# Side-chain replacements in a nanobody against a heavy-metal-associated protein

The target is a heavy-metal-associated domain-containing protein from Streptomyces.

Target sequence, possibly a single domain of the protein: MALFSRKRNTETGPVVVLQVEGMHCSSCGLSIDDELEEVPGIRSAHTDVRSGRSTIRLEEEATVDTDALVAAVRRAGEYTAQPVG

Starting nanobody, numbered sequentially like the target: EVQLVESGGGLVQAGESLRLSCAASGSTGDIYKAGWYRQPPGKQREGVAAIDIYGDIQYAESVKGRFAISKANAKNTVYLQMNSLRPEDTAVYYCKVRVGGYTYWGQGTQVTVSS

Here is the predicted structure of the unmutated complex.
Amino acid sequence: MALFSRKRNTETGPVVVLQVEGMHCSSCGLSIDDELEEVPGIRSAHTDVRSGRSTIRLEEEATVDTDALVAAVRRAGEYTAQPVG
Amino acid sequence: EVQLVESGGGLVQAGESLRLSCAASGSTGDIYKAGWYRQPPGKQREGVAAIDIYGDIQYAESVKGRFAISKANAKNTVYLQMNSLRPEDTAVYYCKVRVGGYTYWGQGTQVTVSS
């Protein structure tokens, strides 16, 4: 059982960062993370409502179309997103 | 192959506290993210709190300062400490985990806060 292993190198793999606009609700970040995490190849997502930054960590060998990530954010609500960097 | 067992729900008075537990078992890889969600009567399920493998924590604004998510790695358990409970916190609370690109949900535990 490897729940929350603190010694694992879980930080490997690609990272995509999006800037998200339109977040004004109590649980917007959690809703956006849920939609992002349903995209195939996504390990986890973390959206900071204050900065608007979504940090999306992919599975080690995954490639994910950025348009799919933007679409996932739009499925969560009246939000827009664009890649950062 | 991941089983989640939630516990700690019940009936309490406004202002009281409860601690929810979600114990994960089965053949699991790393749990990259775990969270608590709730479904109030007649409403859609909403996110409450999440914690990831890196230690980053997110809360819904409505629970910040009152609720605290935590984990006990040795017990494969995630917790939700709910303080200063209000009638609006009444809901079925669900645990969710992400393992290897898959999402698993618990069956839910009822929390009822009476005034």

All structures and binding effects described here are computed, and only experiments could confirm them.

1. What follows from changing the binder's Q to D at position 58, in CDR2? Result: The candidate ranks better than the starting design and becomes the reference, the best design so far. Q58 lies against target L30 and H46 and hydrogen-bonds to the backbone of target T47. D58 instead hydrogen-bonds to H46, while binder A34 loses contact with target F4. The shorter polar side chain may suit H46 well enough to offset bringing a negative charge close to target D33.

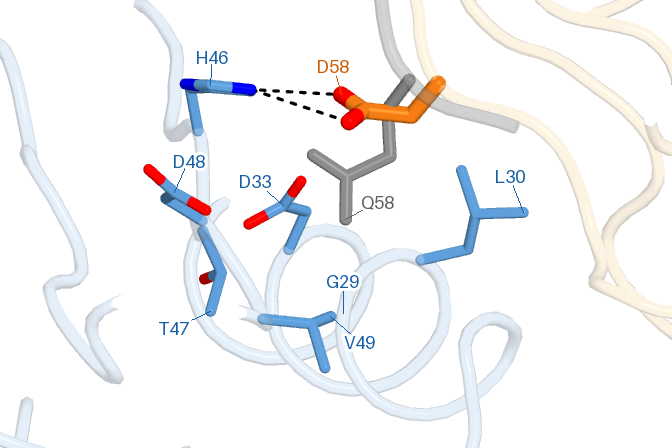
Q to D at position 58 near target L30, D33, H46 and T47, with the old side chain in gray, the new one in orange and target residues in blue. Dashes in these pictures mark polar contacts in a single prediction; some don't hold up in repeat predictions, and the text doesn't count them.

2. How does Y to D at position 54, also in CDR2, compare? Result: The predicted effect is negative, and the reference stays. Y54 rests against target R57 and makes a backbone hydrogen bond to target R8. D54 trades these for salt bridges with target R43 and R57, and the binder's contacts around target S26 rearrange. Exposed charges are already well hydrated, so pairing them may repay less than laying an aromatic ring against an arginine.

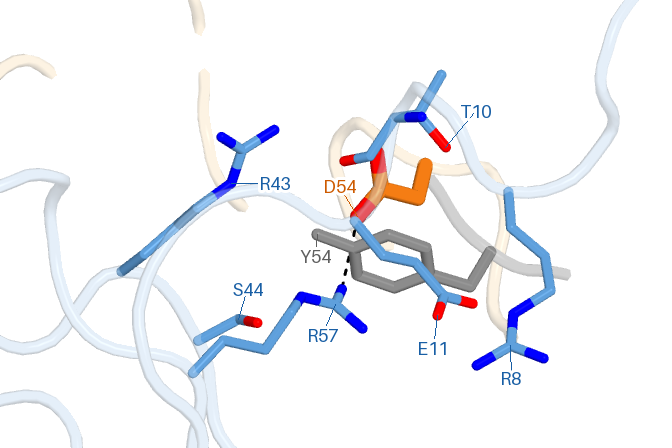
Y to D at position 54, with target R8, R43 and R57.

3. What does A to S at position 34, in CDR1, do? Result: It is computed to be unfavorable and is not kept. A34 only grazes target F4, and S34 has no lasting contact with the target. Binder I53 also loses its contact with F4, and binder E61 a hydrogen bond to target S26. A hydroxyl may be ill suited to this nonpolar spot, though the contacts give only weak evidence.

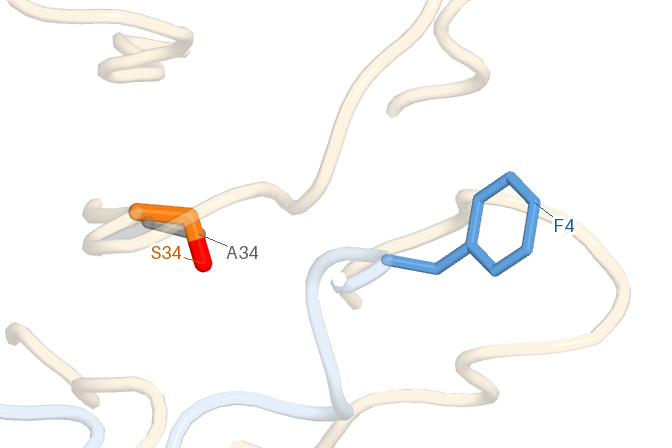
A to S at position 34, beside target F4.

4. What happens with I to R at position 53, in CDR2? Result: This replacement is predicted to destabilize the complex severely and is rejected. I53 sits against target F4, whereas R53 forms a salt bridge with target E11. Binder I31 also parts from target L3, and binder K71 from F4. The new ion pair apparently cannot make up for disturbing the hydrophobic contacts that hold the target's N-terminal segment.

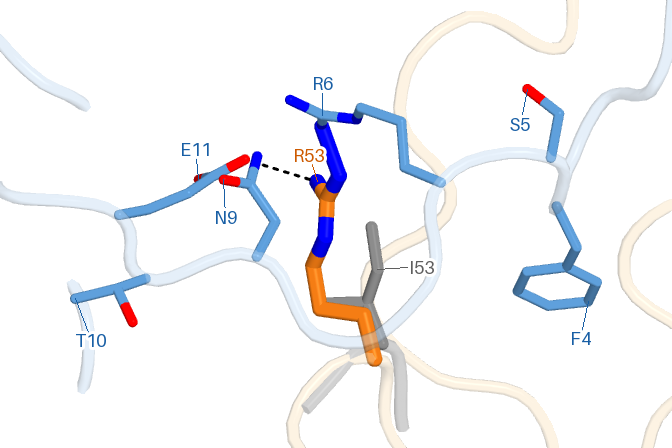
I to R at position 53, with target F4 and E11.

5. How does the binder respond to Y to L at position 59, in CDR2? Result: The candidate ranks worse, so Y59 remains. The backbone of Y59 hydrogen-bonds to target S26, which L59 merely brushes. Binder E61 loses a hydrogen bond to S26 too, and target F4 exchanges binder I53 for A34 as a partner. Since leucine has the same backbone groups, the tyrosine ring may act indirectly, by positioning this stretch of the binder.

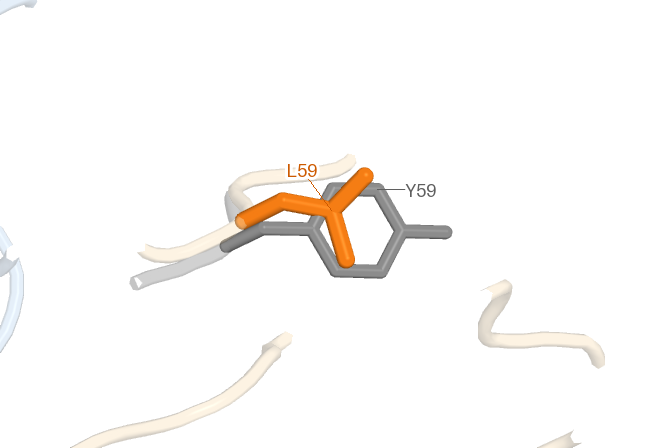
Y to L at position 59, with no target residue close enough to be drawn.

6. What is the effect of G to I at position 26, in CDR1? Result: It is predicted to be tolerated, with no real gain, and the reference is unchanged. G26 has no persistent target contact. I26 just reaches target A2, while binder I31 loses contact with target L3. The added hydrophobic bulk seems to find little to bury itself against.

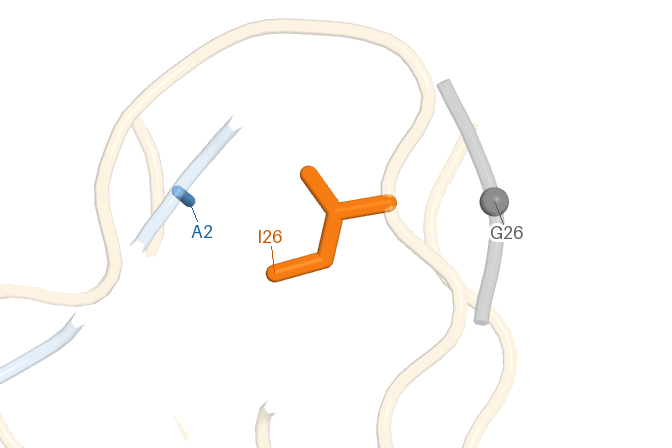
G to I at position 26, near target A2.

7. Where does T to M at position 103, in CDR3, leave the design? Result: It ranks about level with the reference and is not adopted. Both side chains only skim target E38. The binder shifts, bringing its Y32 against target E59 and its D52 into a hydrogen bond with target S44. Meanwhile binder I53 leaves target F4, and binder Y59 and E61 lose hydrogen bonds to target S26. The gains and losses appear to cancel.

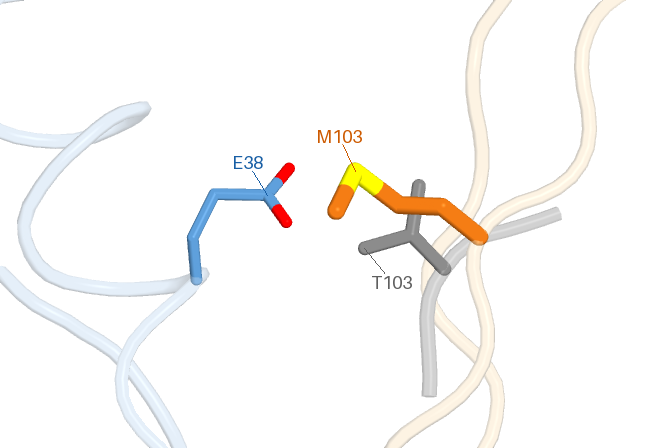
T to M at position 103, beside target E38.

8. What comes of G to D at position 29, in CDR1? Result: The predicted effect is neutral, and G29 stays. The glycine lightly touches target M1, and the aspartate lightly touches M1 and A2. The binding position shifts, so that binder I53 moves from target F4 to A2 and L3, while binder N76 meets F4. The target's N-terminal segment seems able to settle in more than one comparable way.

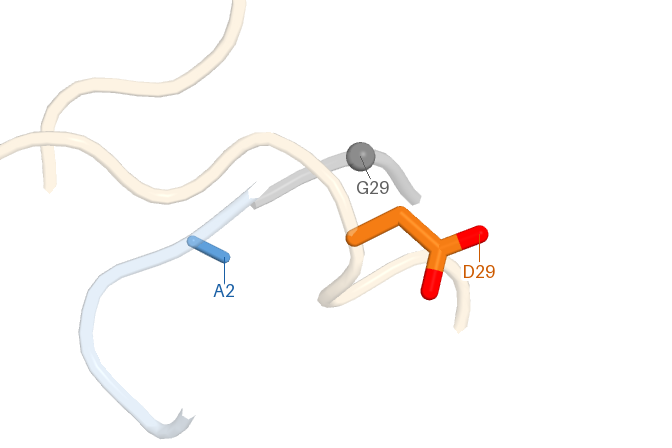
G to D at position 29, near target A2.

9. How does Y to Q at position 54 fare? Result: It is predicted to be damaging and is set aside. Q54 loses the tyrosine's close contact with target R57 and its backbone hydrogen bond to target R8, making only glancing contact with target T10 and R57. Backbone hydrogen bonds from binder Y59 and E61 to target S26 also disappear. Both a charged and a neutral polar residue fall short here, which suggests that the broad ring is what matters.

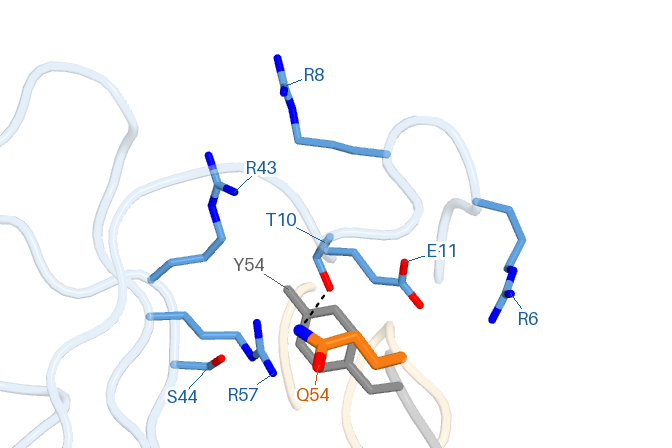
Y to Q at position 54, with target R8, T10 and R57.

10. What about G to P at position 26? Result: The replacement is computed to be unfavorable, and the reference holds. Neither residue keeps a steady hold on the target, so the contacts do not explain the outcome. Because isoleucine is tolerated here, size is an unlikely cause. Proline's restricted backbone may instead strain the start of CDR1.

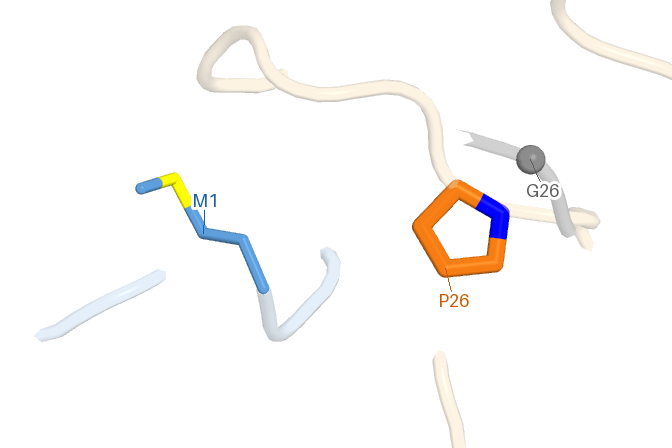
G to P at position 26, near target M1.

11. What does G to T at position 101, in CDR3, bring? Result: It is predicted to be advantageous, and this candidate, carrying D58 and T101, becomes the reference. The backbone of G101 hydrogen-bonds to target E59, whereas T101 only grazes target I42 and E59. As the binder shifts, its Y32 lies against E59 and hydrogen-bonds to it, and its G47 backbone bonds to target S27. Contacts from binder I53, D56 and Y59 to target F4, H46 and S26, respectively, are lost. The benefit probably comes from the new seating, since threonine itself contacts so little.

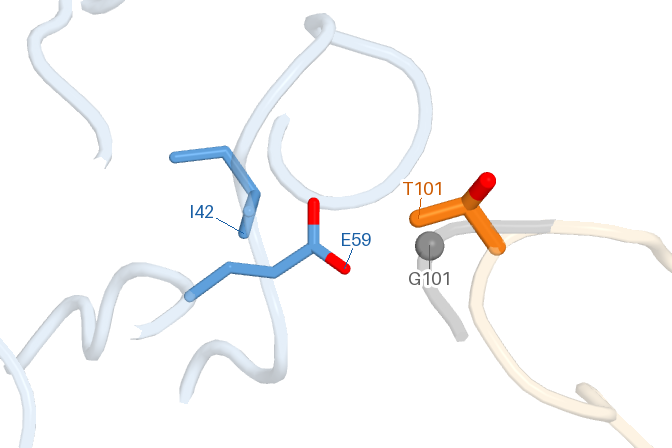
G to T at position 101, with target I42 and E59.

12. What follows from Y to E at position 32, in CDR1? Result: The candidate ranks far worse and is discarded. Y32 lies against target R43 and E59 and hydrogen-bonds to E59, while E32 makes only faint contact with target F4 and R43. Binder D52 also loses its hold on target S44, and binder I53 on R43. Glutamate lacks the ring's flat surface and may be repelled by E59, unsettling the neighboring contacts.

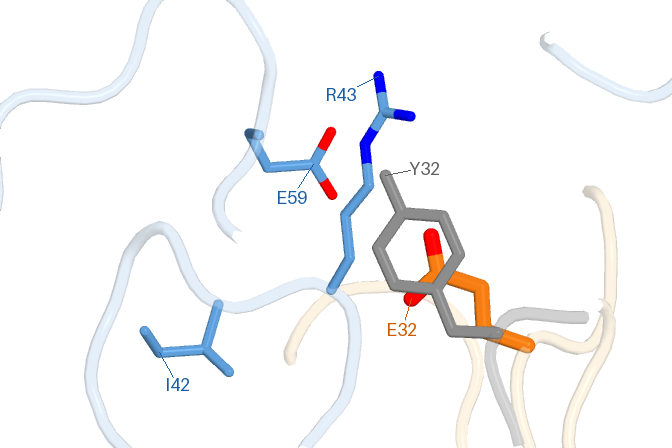
Y to E at position 32, with target I42, R43 and E59.

13. What is the consequence of R to Y at position 98, in CDR3? Result: It is predicted to be highly damaging, so R98 stays. The arginine rests against target E37 and hydrogen-bonds to the backbones of target E37, I42 and R43. With Y98, no reliable binding arrangement emerges, so new contacts cannot be described. A single hydroxyl presumably cannot replace a guanidinium group that donates hydrogen bonds in several directions.

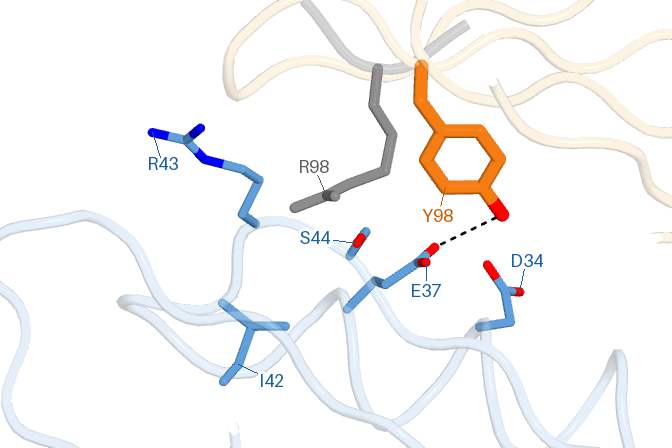
R to Y at position 98, with target E37, I42 and R43.

14. And R to I at position 98? Result: The predicted effect is strongly negative, and the reference is retained. Again the complex cannot be modelled with confidence. The isoleucine side chain offers no donors for the target backbone at E37, I42 and R43. Taken with tyrosine, this suggests that the site needs arginine's reach, charge and hydrogen bonding, and that bulk is no substitute.

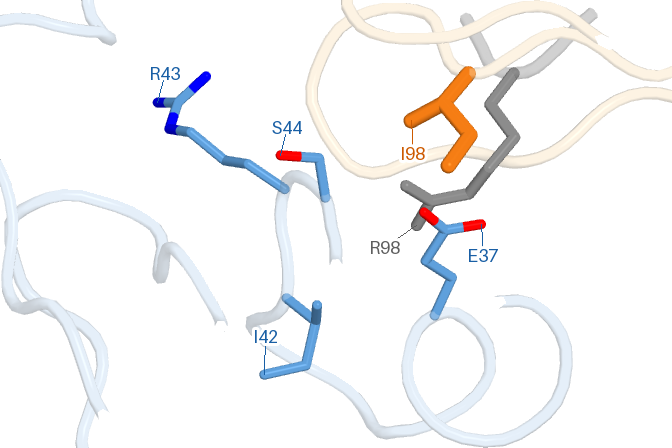
R to I at position 98, with target E37, I42, R43 and S44.

15. How does I to L at position 31, in CDR1, compare? Result: It is predicted to be tolerated but no better, and I31 remains. I31 nestles against target L3 and F4, with a backbone-to-backbone hydrogen bond to L3. L31 keeps only the F4 contact. Hydrophobic cover for F4 may therefore matter more than the exact branching of the side chain.

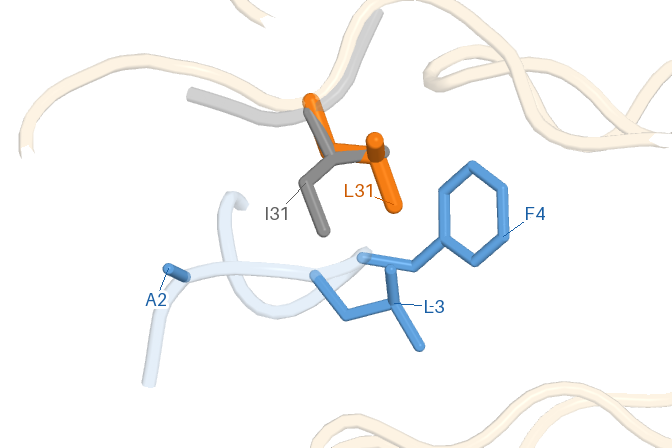
I to L at position 31, beside target L3 and F4.

16. What happens with D to N at position 58? Result: The replacement is predicted to stabilize the complex, and the new reference carries N58 and T101. D58 touches and hydrogen-bonds to target H46 but sits near the like charge of target D33. N58 stays against H46 and hydrogen-bonds to D33 and to the backbone of target T47. The amide likely turns a repulsion into an attraction while keeping the short length that may have favored aspartate over glutamine.

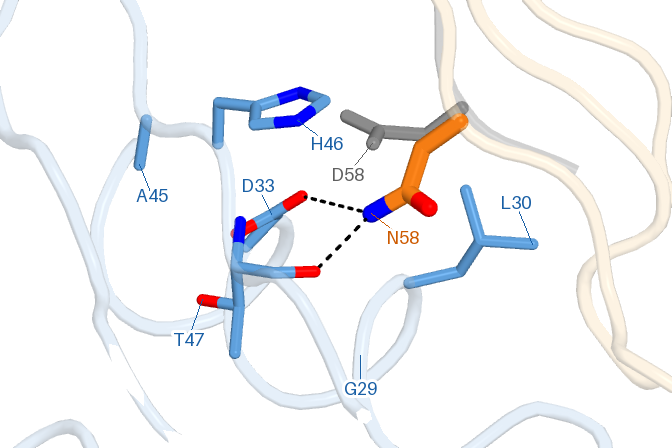
D to N at position 58, with target D33, H46 and T47.

17. What does K to Y at position 96, in CDR3, do? Result: It is computed to be highly unfavorable and is not carried forward. K96 forms a salt bridge with target D34, and with Y96 the binder has no dependable modelled placement. Removing the positive charge facing this acidic helix is a plausible cause, although the ring's bulk could also contribute.

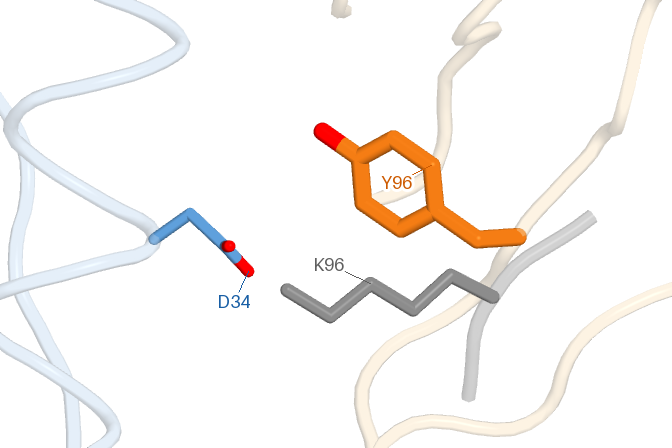
K to Y at position 96, beside target D34.

18. What is the effect of D to E at position 30, in CDR1? Result: The candidate ranks about the same, so the reference stands. D30 scarcely reaches target L3, while the longer E30 lies against target R6. This contact involves no salt bridge and seems too peripheral to matter.

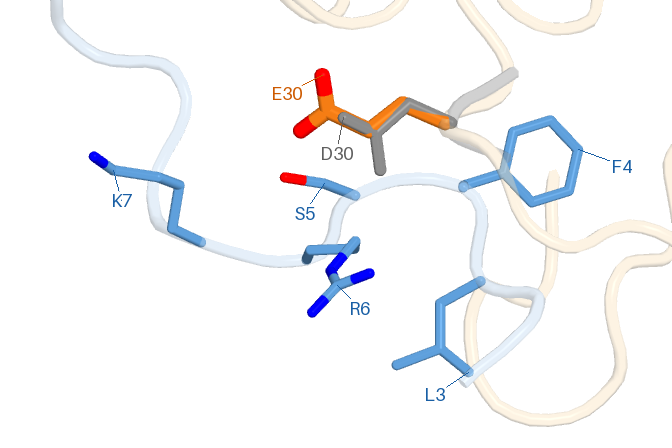
D to E at position 30, with target L3 and R6.

19. How does G to A at position 55, in CDR2, fare? Result: The predicted effect is neutral, and the replacement is not kept. Neither residue engages the target consistently, although binder N58 gains a contact with target L30. There appears to be room for a methyl group, but little for it to do.

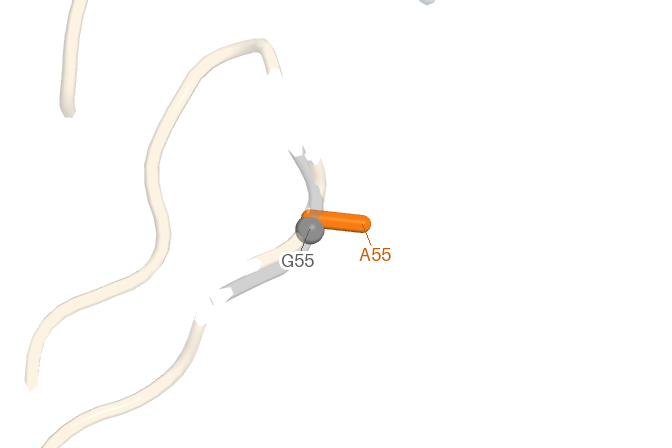
G to A at position 55, with no target residue close enough to be drawn.

The best design overall is candidate 16, which differs from the start by Q to N at position 58 and G to T at position 101. It ranks far better than the starting nanobody, and its interface is predicted with confidence.

Final sequence: EVQLVESGGGLVQAGESLRLSCAASGSTGDIYKAGWYRQPPGKQREGVAAIDIYGDINYAESVKGRFAISKANAKNTVYLQMNSLRPEDTAVYYCKVRVGTYTYWGQGTQVTVSS

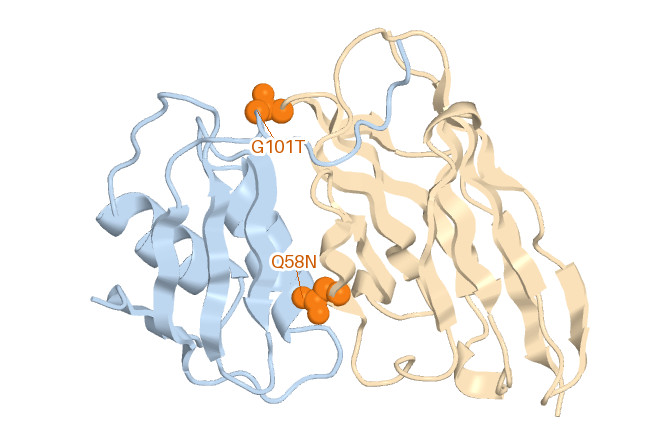
The whole final complex, with the target in pale blue, the binder in pale orange and the side chains that differ from the start as orange spheres.

What does this target want from a binder? The predictions favor positive charges and hydrogen-bond donors facing its acidic helix. Binder R98 engages the target backbone at E37, I42 and R43, and binder K96 pairs with target D34; every replacement tried at these positions is predicted to be very costly. Binder K33 bridges to target D33 and E37, and binder Y37 bonds to D34, though neither is tested by replacement. At binder position 58, a short neutral amide best suits target D33, H46 and T47.

The predictions also favor tyrosines at binder positions 32 and 54, against target R43, E59 and R57, and hydrophobic side chains at 31, beside target F4, and at 53, which finally rests against R43. Threonine is preferred to glycine at binder position 101, probably for the seating it allows. Binder residues 60 to 62 hold target S26 and S27, perhaps supported by the neighboring Y59.

They disfavor giving up a ring or a hydrophobic contact merely to gain a salt bridge, as well as serine at binder position 34 and proline at 26. The other replacements tried at peripheral binder positions 26, 29, 30, 55 and 103 bring no predicted gain.